# Substitutions in an antibody Fv designed against EsaB

The target was the type VII secretion system accessory factor EsaB from Staphylococcus aureus.

Target sequence (residues cited without a prefix): MNQHVKVTFDFTNYNYGTYDLAVPAYLPIKNLIALVLDSLDISIFDVNTQIKVMTKGQLLVENDRLIDYQIADGDILKLL

Starting Fv (heavy chain H: and light chain L:, each numbered sequentially): VH: QITLKESGPTLVKPTQTLTLTCTFSGFSLSISQMMISWIRQPPGKALEWLASIFLDDYKSYNPSLKSRLTVTKDTSKNQVVLTMTNMDPVDTATYYCARVKLEGLAYWGQGTLVTVSS VL: DIQMTQSPSSLSTSVGDRVTITCRASQDIDEVLAWYQQKPGKAPKLLIYDATSLQSGVASRFSGSGSGTDFTFTISSLQPEDVATYFCQQYDDEPFTFGQGTKLEIK

A model of the two together, with the target as the first chain:
């Protein structure tokens, strides 16, 4: 079973864009957000560790992991 | 300019504990926001991933070596530290630290050769 | 563990030639594969990520293709500075694993 999932990250709440990425599904959300931001060279001060799965209406928080919530390729993850 | 540099002993006796330090320079970025991996390469052989650390709360280890490895981060010194216990001559290798991004191992240190010999 | 099998182990060819190196994963890793160049005494340099994406600052003669289990790395026209060992790495699942490498030389 693949441990990466192809998702869209939406950072428009922070005046950045949307980004289609293959991401490690096994990381806690706080670590995943940090890895994605680092990889995009985006600096957000005091970043919120909450993600809304826009395609499923689901909230994921700090220590949740994508692999535990049936996140699939094509899901949209919005940083709140 | 972003750089990583490994430091530590170049010669270790069998059974001793190896401690290596990865120092990040380029202080526009903090190592606390980076995922760092340790990788080794025995002379003439394939690379082997050892461990990763991301923030203080995410750590992962190669299962074949997990009982011998510890990785920690000292944010105040902008450093990551690898400890490997019970060194053996087969552990002779060049040891690298590398910054992990979604695109893989994007930035590597220059490496440090560690020889394990009586 | 996901094993990476790389072929050939060594290759000797001429400047201007097309070079092809293959890598096979022991299980489906989608496109979560990177290619590295390593010159003697130096750290590896990332060339290709996500199987096909060229890393910033890397010459366009380098390319990658494949998905699932079978991957190919190509140098379209070999240059003298391309003498190195090339290897693949899967980073889909831990432990991350590397191919054994292909040593590329010029005749």
């Amino acid at each position: 079973m693949n441990q990466h999932v192809k998702v869209t990250f939406d950072f428009t709440n922070y005046n950045y864009g949307t980004y289609d990425l293959a991401v490690p599904a096994y990381l806690p959300i706080k670590n995943l957000i940090a890895l994605v931001l680092d990889s995009l060279d985006i600096s957000i001060f005091d970043v919120n560790t909450q993600i809304k799965v826009m395609t499923k209406g689901q909230l994921l928080v700090e220590n949740d992991r994508l692999i535990d919530y049936q996140i699939a390729d094509g899901d949209i993850l919005k940083l709140l | 300019q972003i750089t990583l540099k490994e430091s530590g002993p170049t010669l270790v006796k069998p059974t001793q504990t190896l401690t290596l330090t990865c120092t990040f320079s380029g202080f526009s970025l903090s190592i606390s926001q980076m995922m760092i991996s340790w990788i080794r390469q025995p002379p003439g052989k394939a690379l082997e991933w050892l461990a990763s650390i991301f923030l203080d709360d995410y750590k992962s280890y190669n299962p074949s070596l997990k009982s011998r490895l510890t990785v920690t981060k000292d944010t105040s010194k902008n450093q990551v530290v690898l400890t490997m216990t019970n060194m053996d001559p087969v552990d002779t290798a060049t040891y690298y630290c590398a910054r992990v991004k979604l695109e893989g191992l994007a930035y590597w240190g220059q490496g440090t050769l560690v020889t394990v010999s009586s | 563990d996901i094993q990476m099998t790389q072929s050939p182990s060594s290759l000797s060819t001429s400047v201007g030639d097309r070079v092809t190196i293959t890598c096979r994963a022991s299980q489906d890793i989608d496109e979560v594969l990177a290619w590295y160049q390593q010159k003697p005494g130096k750290a590896p340099k990332l060339l290709i990520y996500d199987a096909t994406s060229l890393q910033s600052g890397v010459a366009s003669r380098f390319s990658g293709s494949g998905s699932g289990t079978d991957f190919t790395f190509t140098i379209s026209s070999l240059q003298p500075e391309d003498v190195a060992t090339y290897f693949c790495q899967q980073y889909d699942d831990e432990p991350f694993t590397f191919g054994q490498g292909t040593k590329l030389e010029i005749k």

All structures and binding effects described here were computed rather than measured and, however plausible, remain predictions.

1. H:L55Q + H:D56L was predicted to weaken binding slightly. Neither original CDR-H2 residue had a stable contact with the target. H:Gln55 formed a hydrogen bond to the backbone of target Lys30, while H:Leu56 stayed unengaged. Elsewhere, L:Glu94 gained packing against Tyr26 and L:Asp92 lost it against Asn2. These mixed changes did not explain the decline, and the starting design remained the running best.

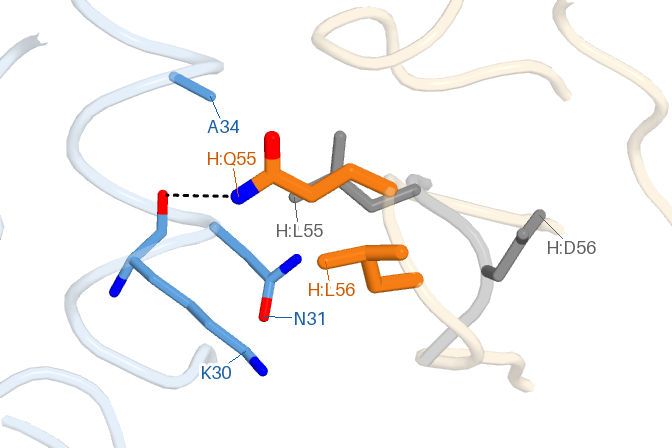
H:L55Q + H:D56L with target Lys30, Asn31 and Ala34; old side chains are gray, new ones orange and target residues blue. Only one of the repeated predictions is pictured each time, with dashes for its possible hydrogen bonds; the text goes by what most predictions agree on, which may be fewer bonds.

2. Predicted affinity was slightly higher with H:Q33R + L:E31D, which became the running best. H:Gln33 had only grazed target Ala34 and Asp38, and the arginine made no lasting contact. The shorter L:Asp31 kept the negative charge and the salt bridge to Lys6. A new salt bridge between the unchanged H:Asp56 and Lys30 may have contributed, but neither substitution could be credited alone.

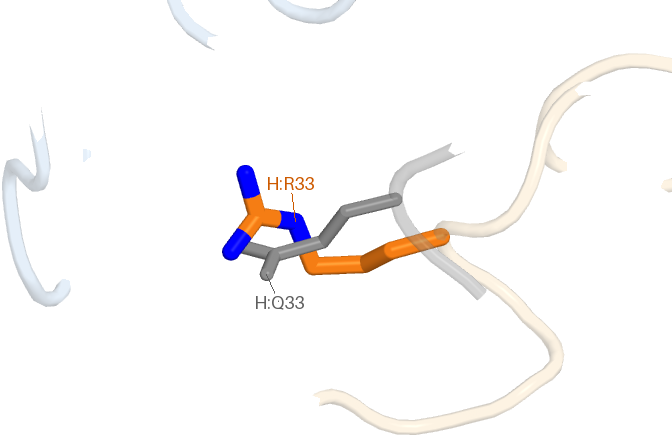
H:Q33R, with no target residue near enough to be shown.

3. H:V100H + L:D93T was predicted to be harmless but of no benefit, and was not kept. Like the valine, H:His100 only brushed target Leu35. L:Thr93 lay against Gln3 as the aspartate had, suggesting that this contact did not require a charge. H:Arg33 gained hydrogen bonds to the target backbone, while the salt bridge from H:Asp56 to Lys30 disappeared.

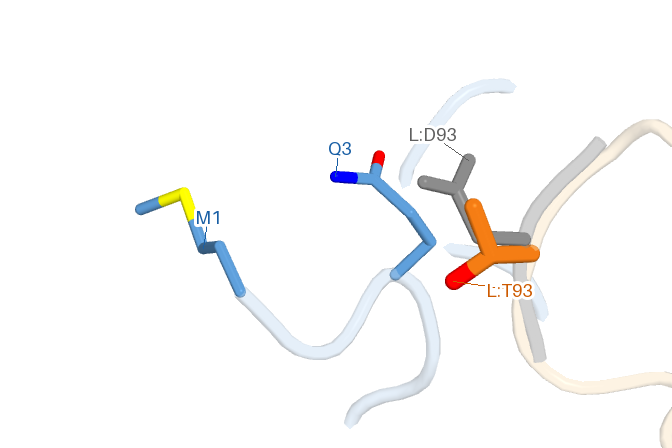
L:D93T beside target Met1 and Gln3.

4. H:V100Y + H:L102Y + L:D28F was computed to be strongly unfavorable and was discarded. H:Leu102 had nestled among target Leu21, Val23, Leu35, Val36 and Ser39, a largely hydrophobic patch between strand and helix. Tyrosine retained only Leu21 and Ser39, probably because its large, polar-tipped ring fitted poorly. L:Phe28 also lost the main-chain hydrogen bond to Asn2. New contacts from H:Tyr100 to His4 and Leu35 evidently did not compensate.

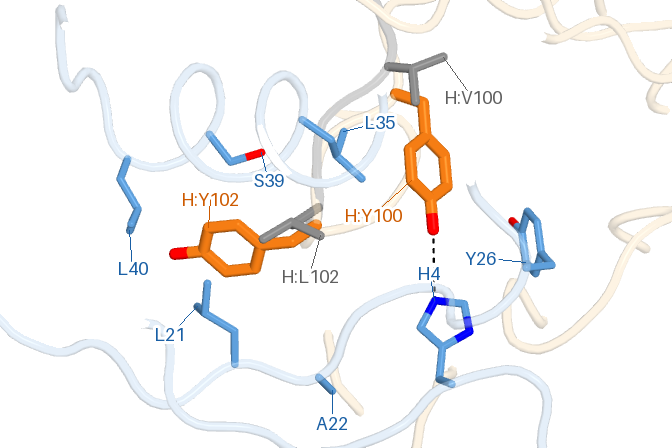
H:V100Y + H:L102Y among target residues including His4, Leu21, Leu35 and Ser39.

5. H:R33Y + H:D56N + H:S60A was expected to hurt binding and was not retained. H:Tyr33 rested against target Ala34 and Leu37, whereas the arginine had been unengaged, and H:Ala60, like the serine, had no target partner. H:Asn56 exchanged packing and a salt bridge with Lys30 for a hydrogen bond to Asn31. Losing contact with Lys30 may have mattered, as may the loss of L:Asp92 packing against Asn2.

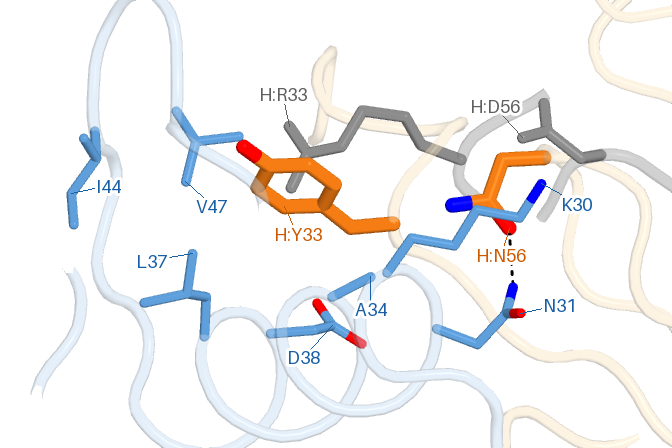
H:R33Y + H:D56N near target residues including Lys30, Asn31, Ala34 and Leu37.

6. With H:Y58I + L:D28Y + L:D92Q, predicted affinity was far lower than for the running best. H:Ile58 kept target Pro28 but no longer reached Leu27, and L:Tyr28 lost the main-chain bond to Asn2. L:Asp92 had hydrogen-bonded to Asn2, Gln3 and His4, whereas the longer, neutral glutamine bonded only to His4 and leaned on Gln3. A looser hold on the target's N-terminal segment was a likely contributor.

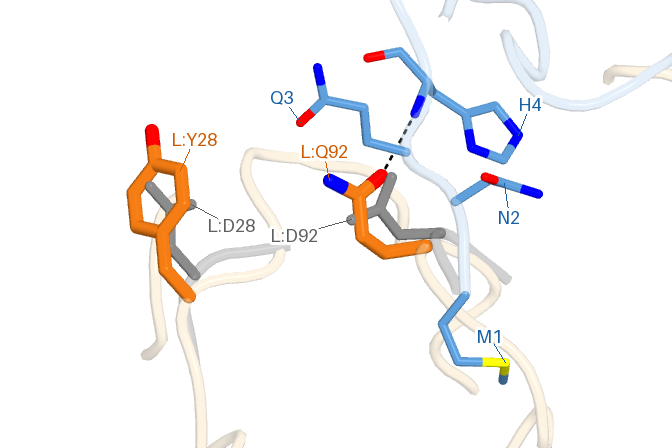
L:D28Y + L:D92Q alongside target Met1, Asn2, Gln3 and His4.

7. H:L55M + H:V100Y + H:L102Y was predicted to weaken binding greatly and was dropped. The Fv could not be placed reliably on the target, so no new contacts could be assigned. H:Leu55 had contacted Asn31 and Ala34, and H:Leu102 had occupied the hydrophobic patch. The two tyrosines were shared with variant 4, which cast suspicion on the pair without separating their effects.

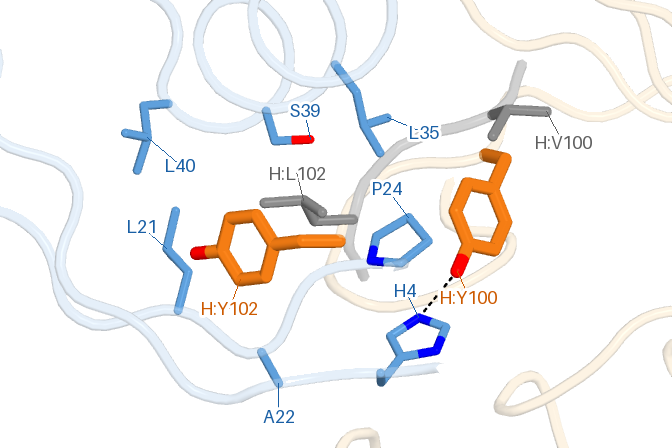
H:V100Y + H:L102Y with target residues including Leu21, Pro24, Leu35 and Ser39.

8. H:M35G + H:L55G + L:V32F was predicted to be very harmful, leaving the running best unchanged. The glycines removed the contacts of H:Met35 with target Ala34 and Leu35 and of H:Leu55 with Asn31 and Ala34. Glycine offers no side chain for packing and may also have loosened the loops. In addition, H:Lys101 lost its salt bridge to Asp41. L:Phe32 kept His4 and added Ala22, apparently too little to offset these losses.

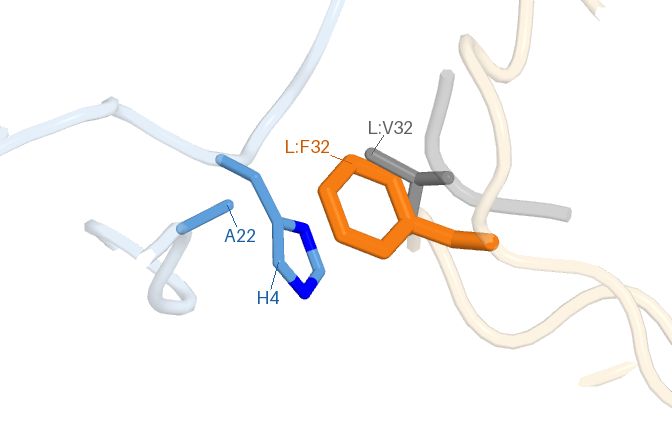
L:V32F next to target His4 and Ala22.

9. Predicted affinity was lower for H:K101N + H:E103N, which was set aside. H:Lys101 had extended along target Asp38 and Ser39, bonding to the Asp38 backbone and forming a salt bridge with Asp41. The short, neutral asparagine engaged only Ser39. Because H:Glu103 had merely skimmed Ser39, removal of the positive charge from this acidic region seemed the likelier cause, although light-chain hydrogen bonds to Asn2 were also lost.

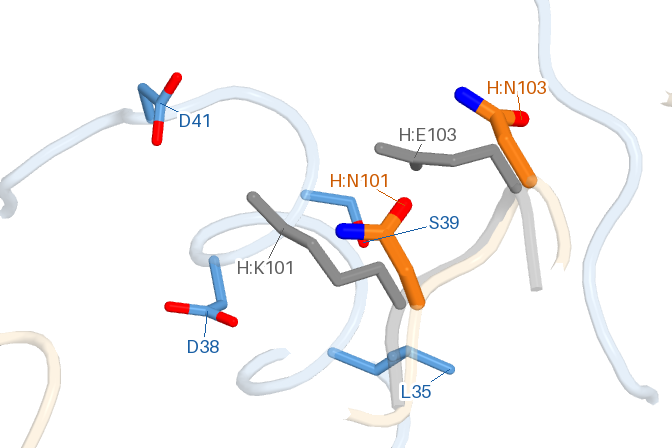
H:K101N + H:E103N with target Leu35, Asp38, Ser39 and Asp41.

10. H:F54Y + H:L55Q + L:F96W was predicted to strengthen binding and became the running best. H:Tyr54 preserved the ring's packing against target Leu27 and added Asn31. H:Gln55 stayed against Ala34 without the earlier main-chain bond to Asn31. L:Trp96 had only marginal contact with Tyr26, as before, but nearby L:Glu94 now packed against that residue. Better coverage around Tyr26 and Asn31 may have explained the joint gain.

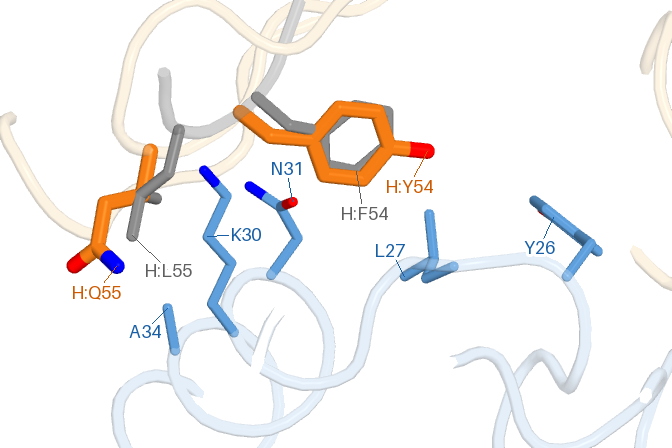
H:F54Y + H:L55Q with target Tyr26, Leu27, Lys30, Asn31 and Ala34.

11. H:M34K + H:R99Y + L:D28H left predicted affinity essentially unchanged and was not adopted. H:Tyr99 replaced the arginine's salt bridge to target Asp38 with a hydrogen bond and packing. Meanwhile, H:Lys34 formed its own salt bridge to Asp38, which the methionine had scarcely reached, so one positive charge may have stood in for another. L:His28 lost the main-chain bond to Asn2, but L:Asp30 shifted from Lys6 to Asn2.

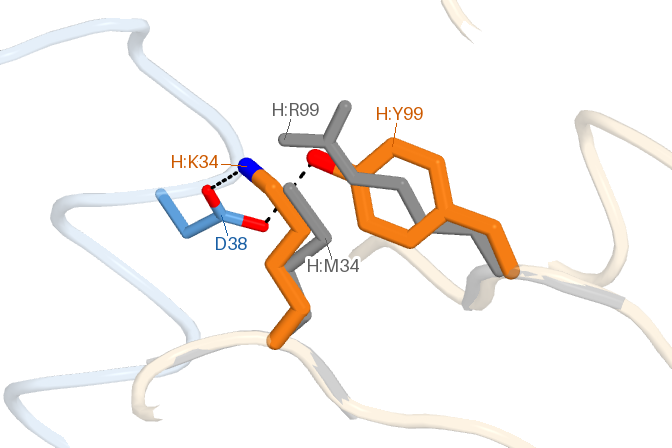
H:M34K + H:R99Y around target Asp38.

12. H:I36V + H:Y54F + H:D56F was computed to be neutral, and the running best stood. H:Phe54 moved from target Leu27 toward Ala34 and Leu35 while keeping Asn31. H:Phe56 packed against Lys30, which the aspartate had only grazed in this background, and H:Val36, like the isoleucine, was not in contact. H:Tyr58 traded Pro28 and Asn31 for Leu27, so packing appeared redistributed rather than improved.

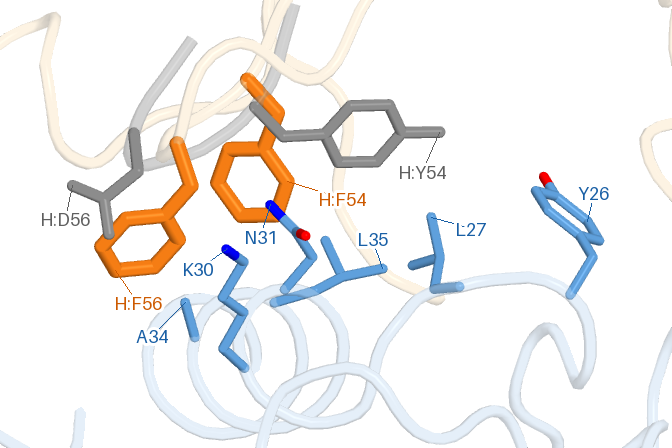
H:Y54F + H:D56F near target residues including Leu27, Lys30, Asn31 and Leu35.

13. H:Q55L + L:D31I + L:W96Y was computed to be unfavorable and was not kept. H:Leu55 retained target Ala34 and added Lys30 and Asn31, and L:Tyr96 turned a marginal contact with Tyr26 into a hydrogen bond. However, the nonpolar L:Ile31 could not maintain the aspartate's salt bridge to Lys6. That loss plausibly outweighed the added contacts.

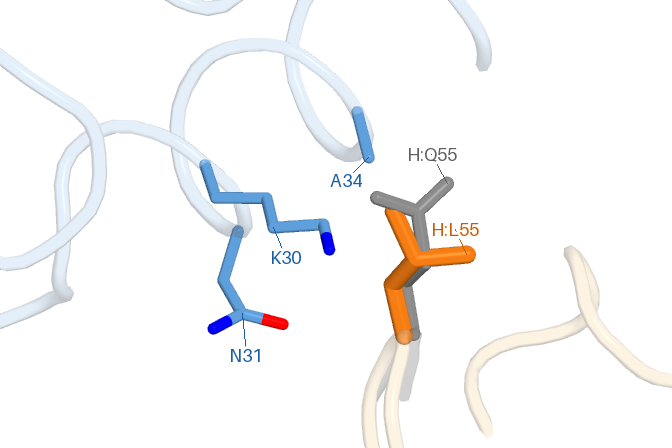
H:Q55L beside target Lys30, Asn31 and Ala34.

14. H:Q55W + H:Y58S + H:L102V was expected to hurt binding severely and was discarded. H:Val102 still met the target helix at Leu35, Val36 and Ser39 but fell short of Leu21 and Val23 on the strand. H:Ser58 hydrogen-bonded to Asn31 but gave up the ring's packing against Pro28 and Asn31. H:Trp55 simply kept the Ala34 contact, so the two shortened side chains were the more probable causes.

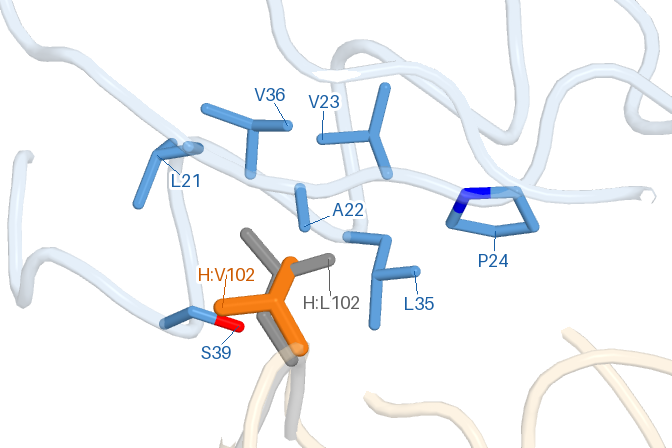
H:L102V among target residues including Leu21, Val23, Leu35, Val36 and Ser39.

15. No appreciable change in affinity was predicted for H:M35S + H:I36V, which was not carried forward. H:Ser35 lost most of the methionine's contact with target Leu35, and H:Val36 again had no target partner. H:Gln55 and H:Tyr58 gained packing against Asn31 and Leu27, respectively. The methionine thus seemed dispensable here, suggesting that its removal alone did not account for variant 8.

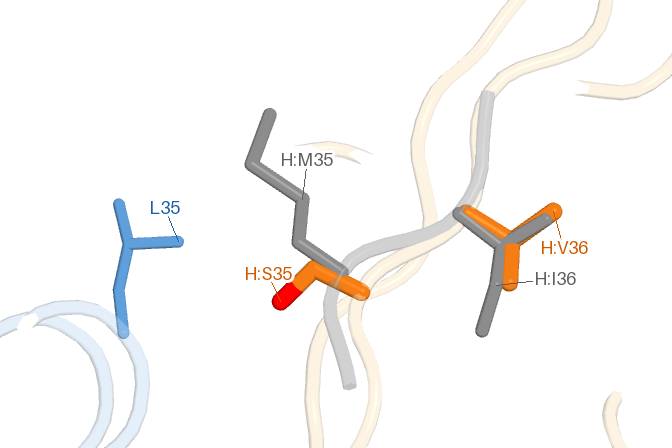
H:M35S + H:I36V with target Leu35.

16. Predicted affinity was much lower with H:Y58E + H:K101Q + L:D93S, and the running best was retained. H:Glu58 kept target Pro28 and Asn31 and added a salt bridge to Arg65, while L:Ser93 kept Gln3 and bonded to the Met1 backbone. The neutral H:Gln101, however, lost the salt bridge to Asp41, and neighboring H:Leu102 slipped off Val36. As in variant 9, the missing lysine was a likely factor, alongside lost light-chain contacts.

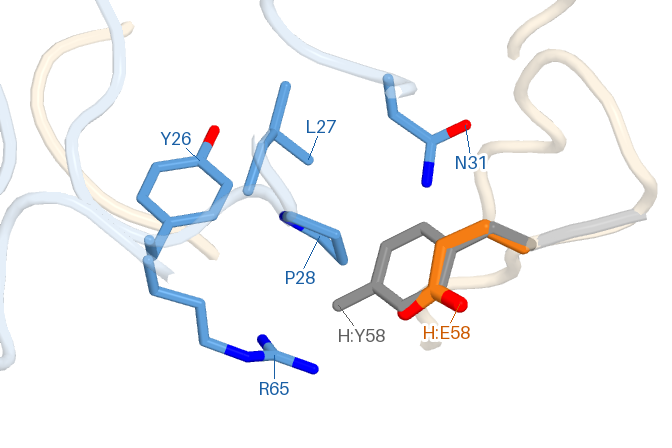
H:Y58E with target Tyr26, Leu27, Pro28, Asn31 and Arg65.

17. H:I31V + H:D56L + L:P95H was expected to help binding and became the running best. H:Leu56 packed against target Lys30, presumably along its aliphatic stem, where the aspartate had made only glancing contact. The other substituted positions had no stable target contact before or after. H:Tyr54 gained a hydrogen bond to Tyr26, H:Gln55 reached Leu35 and H:Tyr58 regained Leu27. CDR-H2 may therefore have seated better, despite some lost contacts at H:Tyr54 and L:Asp92.

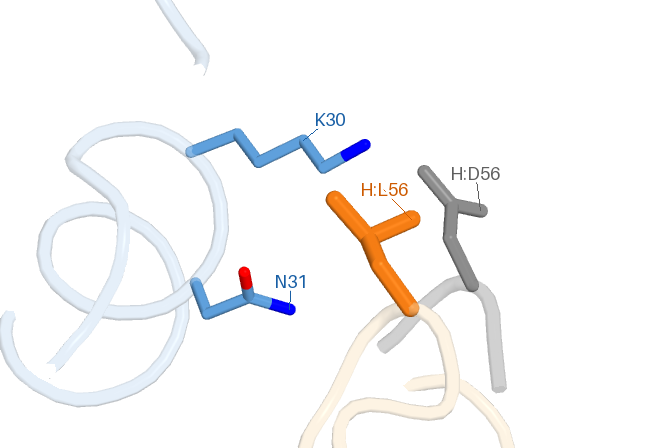
H:D56L next to target Lys30 and Asn31.

18. H:M35I + H:Y58K + L:D92N was predicted to be harmful and was not adopted. H:Ile35 and H:Lys58 preserved their predecessors' packing partners. In contrast, L:Asn92 lost the aspartate's hydrogen bonds to target Asn2, Gln3 and His4 and bonded only to the Met1 backbone. Since asparagine and aspartate are similar in size, the carboxylate itself probably mattered. The bond from H:Tyr54 to Tyr26 also disappeared.

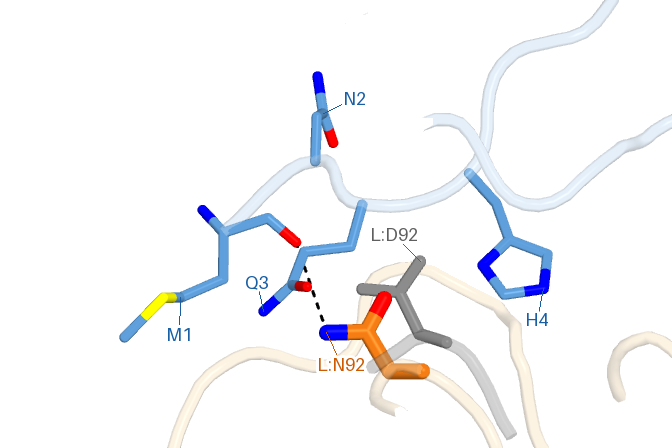
L:D92N alongside target Met1, Asn2, Gln3 and His4.

Variant 17 was the best overall, with a confidently modelled interface and far higher predicted affinity than the starting design. It carried H:I31V + H:Q33R + H:F54Y + H:L55Q + H:D56L + L:E31D + L:P95H + L:F96W. These included the pair computed to be slightly unfavorable in variant 1, so that pair either depended on its context or was outweighed by its companions.

Final Fv sequence: VH: QITLKESGPTLVKPTQTLTLTCTFSGFSLSVSRMMISWIRQPPGKALEWLASIYQLDYKSYNPSLKSRLTVTKDTSKNQVVLTMTNMDPVDTATYYCARVKLEGLAYWGQGTLVTVSS VL: DIQMTQSPSSLSTSVGDRVTITCRASQDIDDVLAWYQQKPGKAPKLLIYDATSLQSGVASRFSGSGSGTDFTFTISSLQPEDVATYFCQQYDDEHWTFGQGTKLEIK

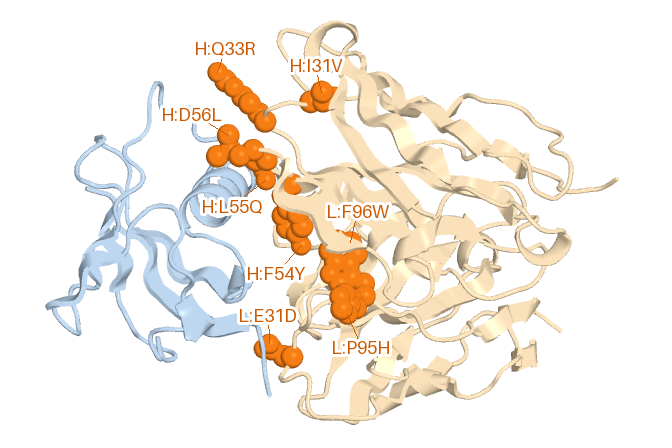
The final complex, with EsaB in pale blue, the Fv in pale orange and side chains that differ from the start as orange spheres.

Because substitutions were always combined, preferences at single positions remained inferences. In CDR-H3, the predictions favored H:Leu102, an aliphatic side chain spanning the target's strand and helix, and H:Lys101, a long positive one reaching Asp41. Target Asp38 was paired with H:Arg99, although H:Lys34 with H:Tyr99 appeared to serve equally well. In the light chain, they favored L:Asp92 for hydrogen bonding from Asn2 to His4, supported by the main chain of L:Asp28, and an acidic residue such as L:Asp31 facing Lys6. In CDR-H2, they favored broad packing from Tyr26 to Leu35, provided by the aromatic H:Tyr54 and H:Tyr58 together with H:Gln55 and H:Leu56.

H:Met35, H:Ile36 and L:Asp93 tolerated some change. The predictions argued against making H:Leu102 aromatic or shorter, neutralizing H:Lys101, L:Asp31 or L:Asp92, removing the ring of H:Tyr58, or replacing H:Met35 and H:Leu55 together with glycine. New contacts elsewhere did not restore predicted affinity in variants carrying these changes.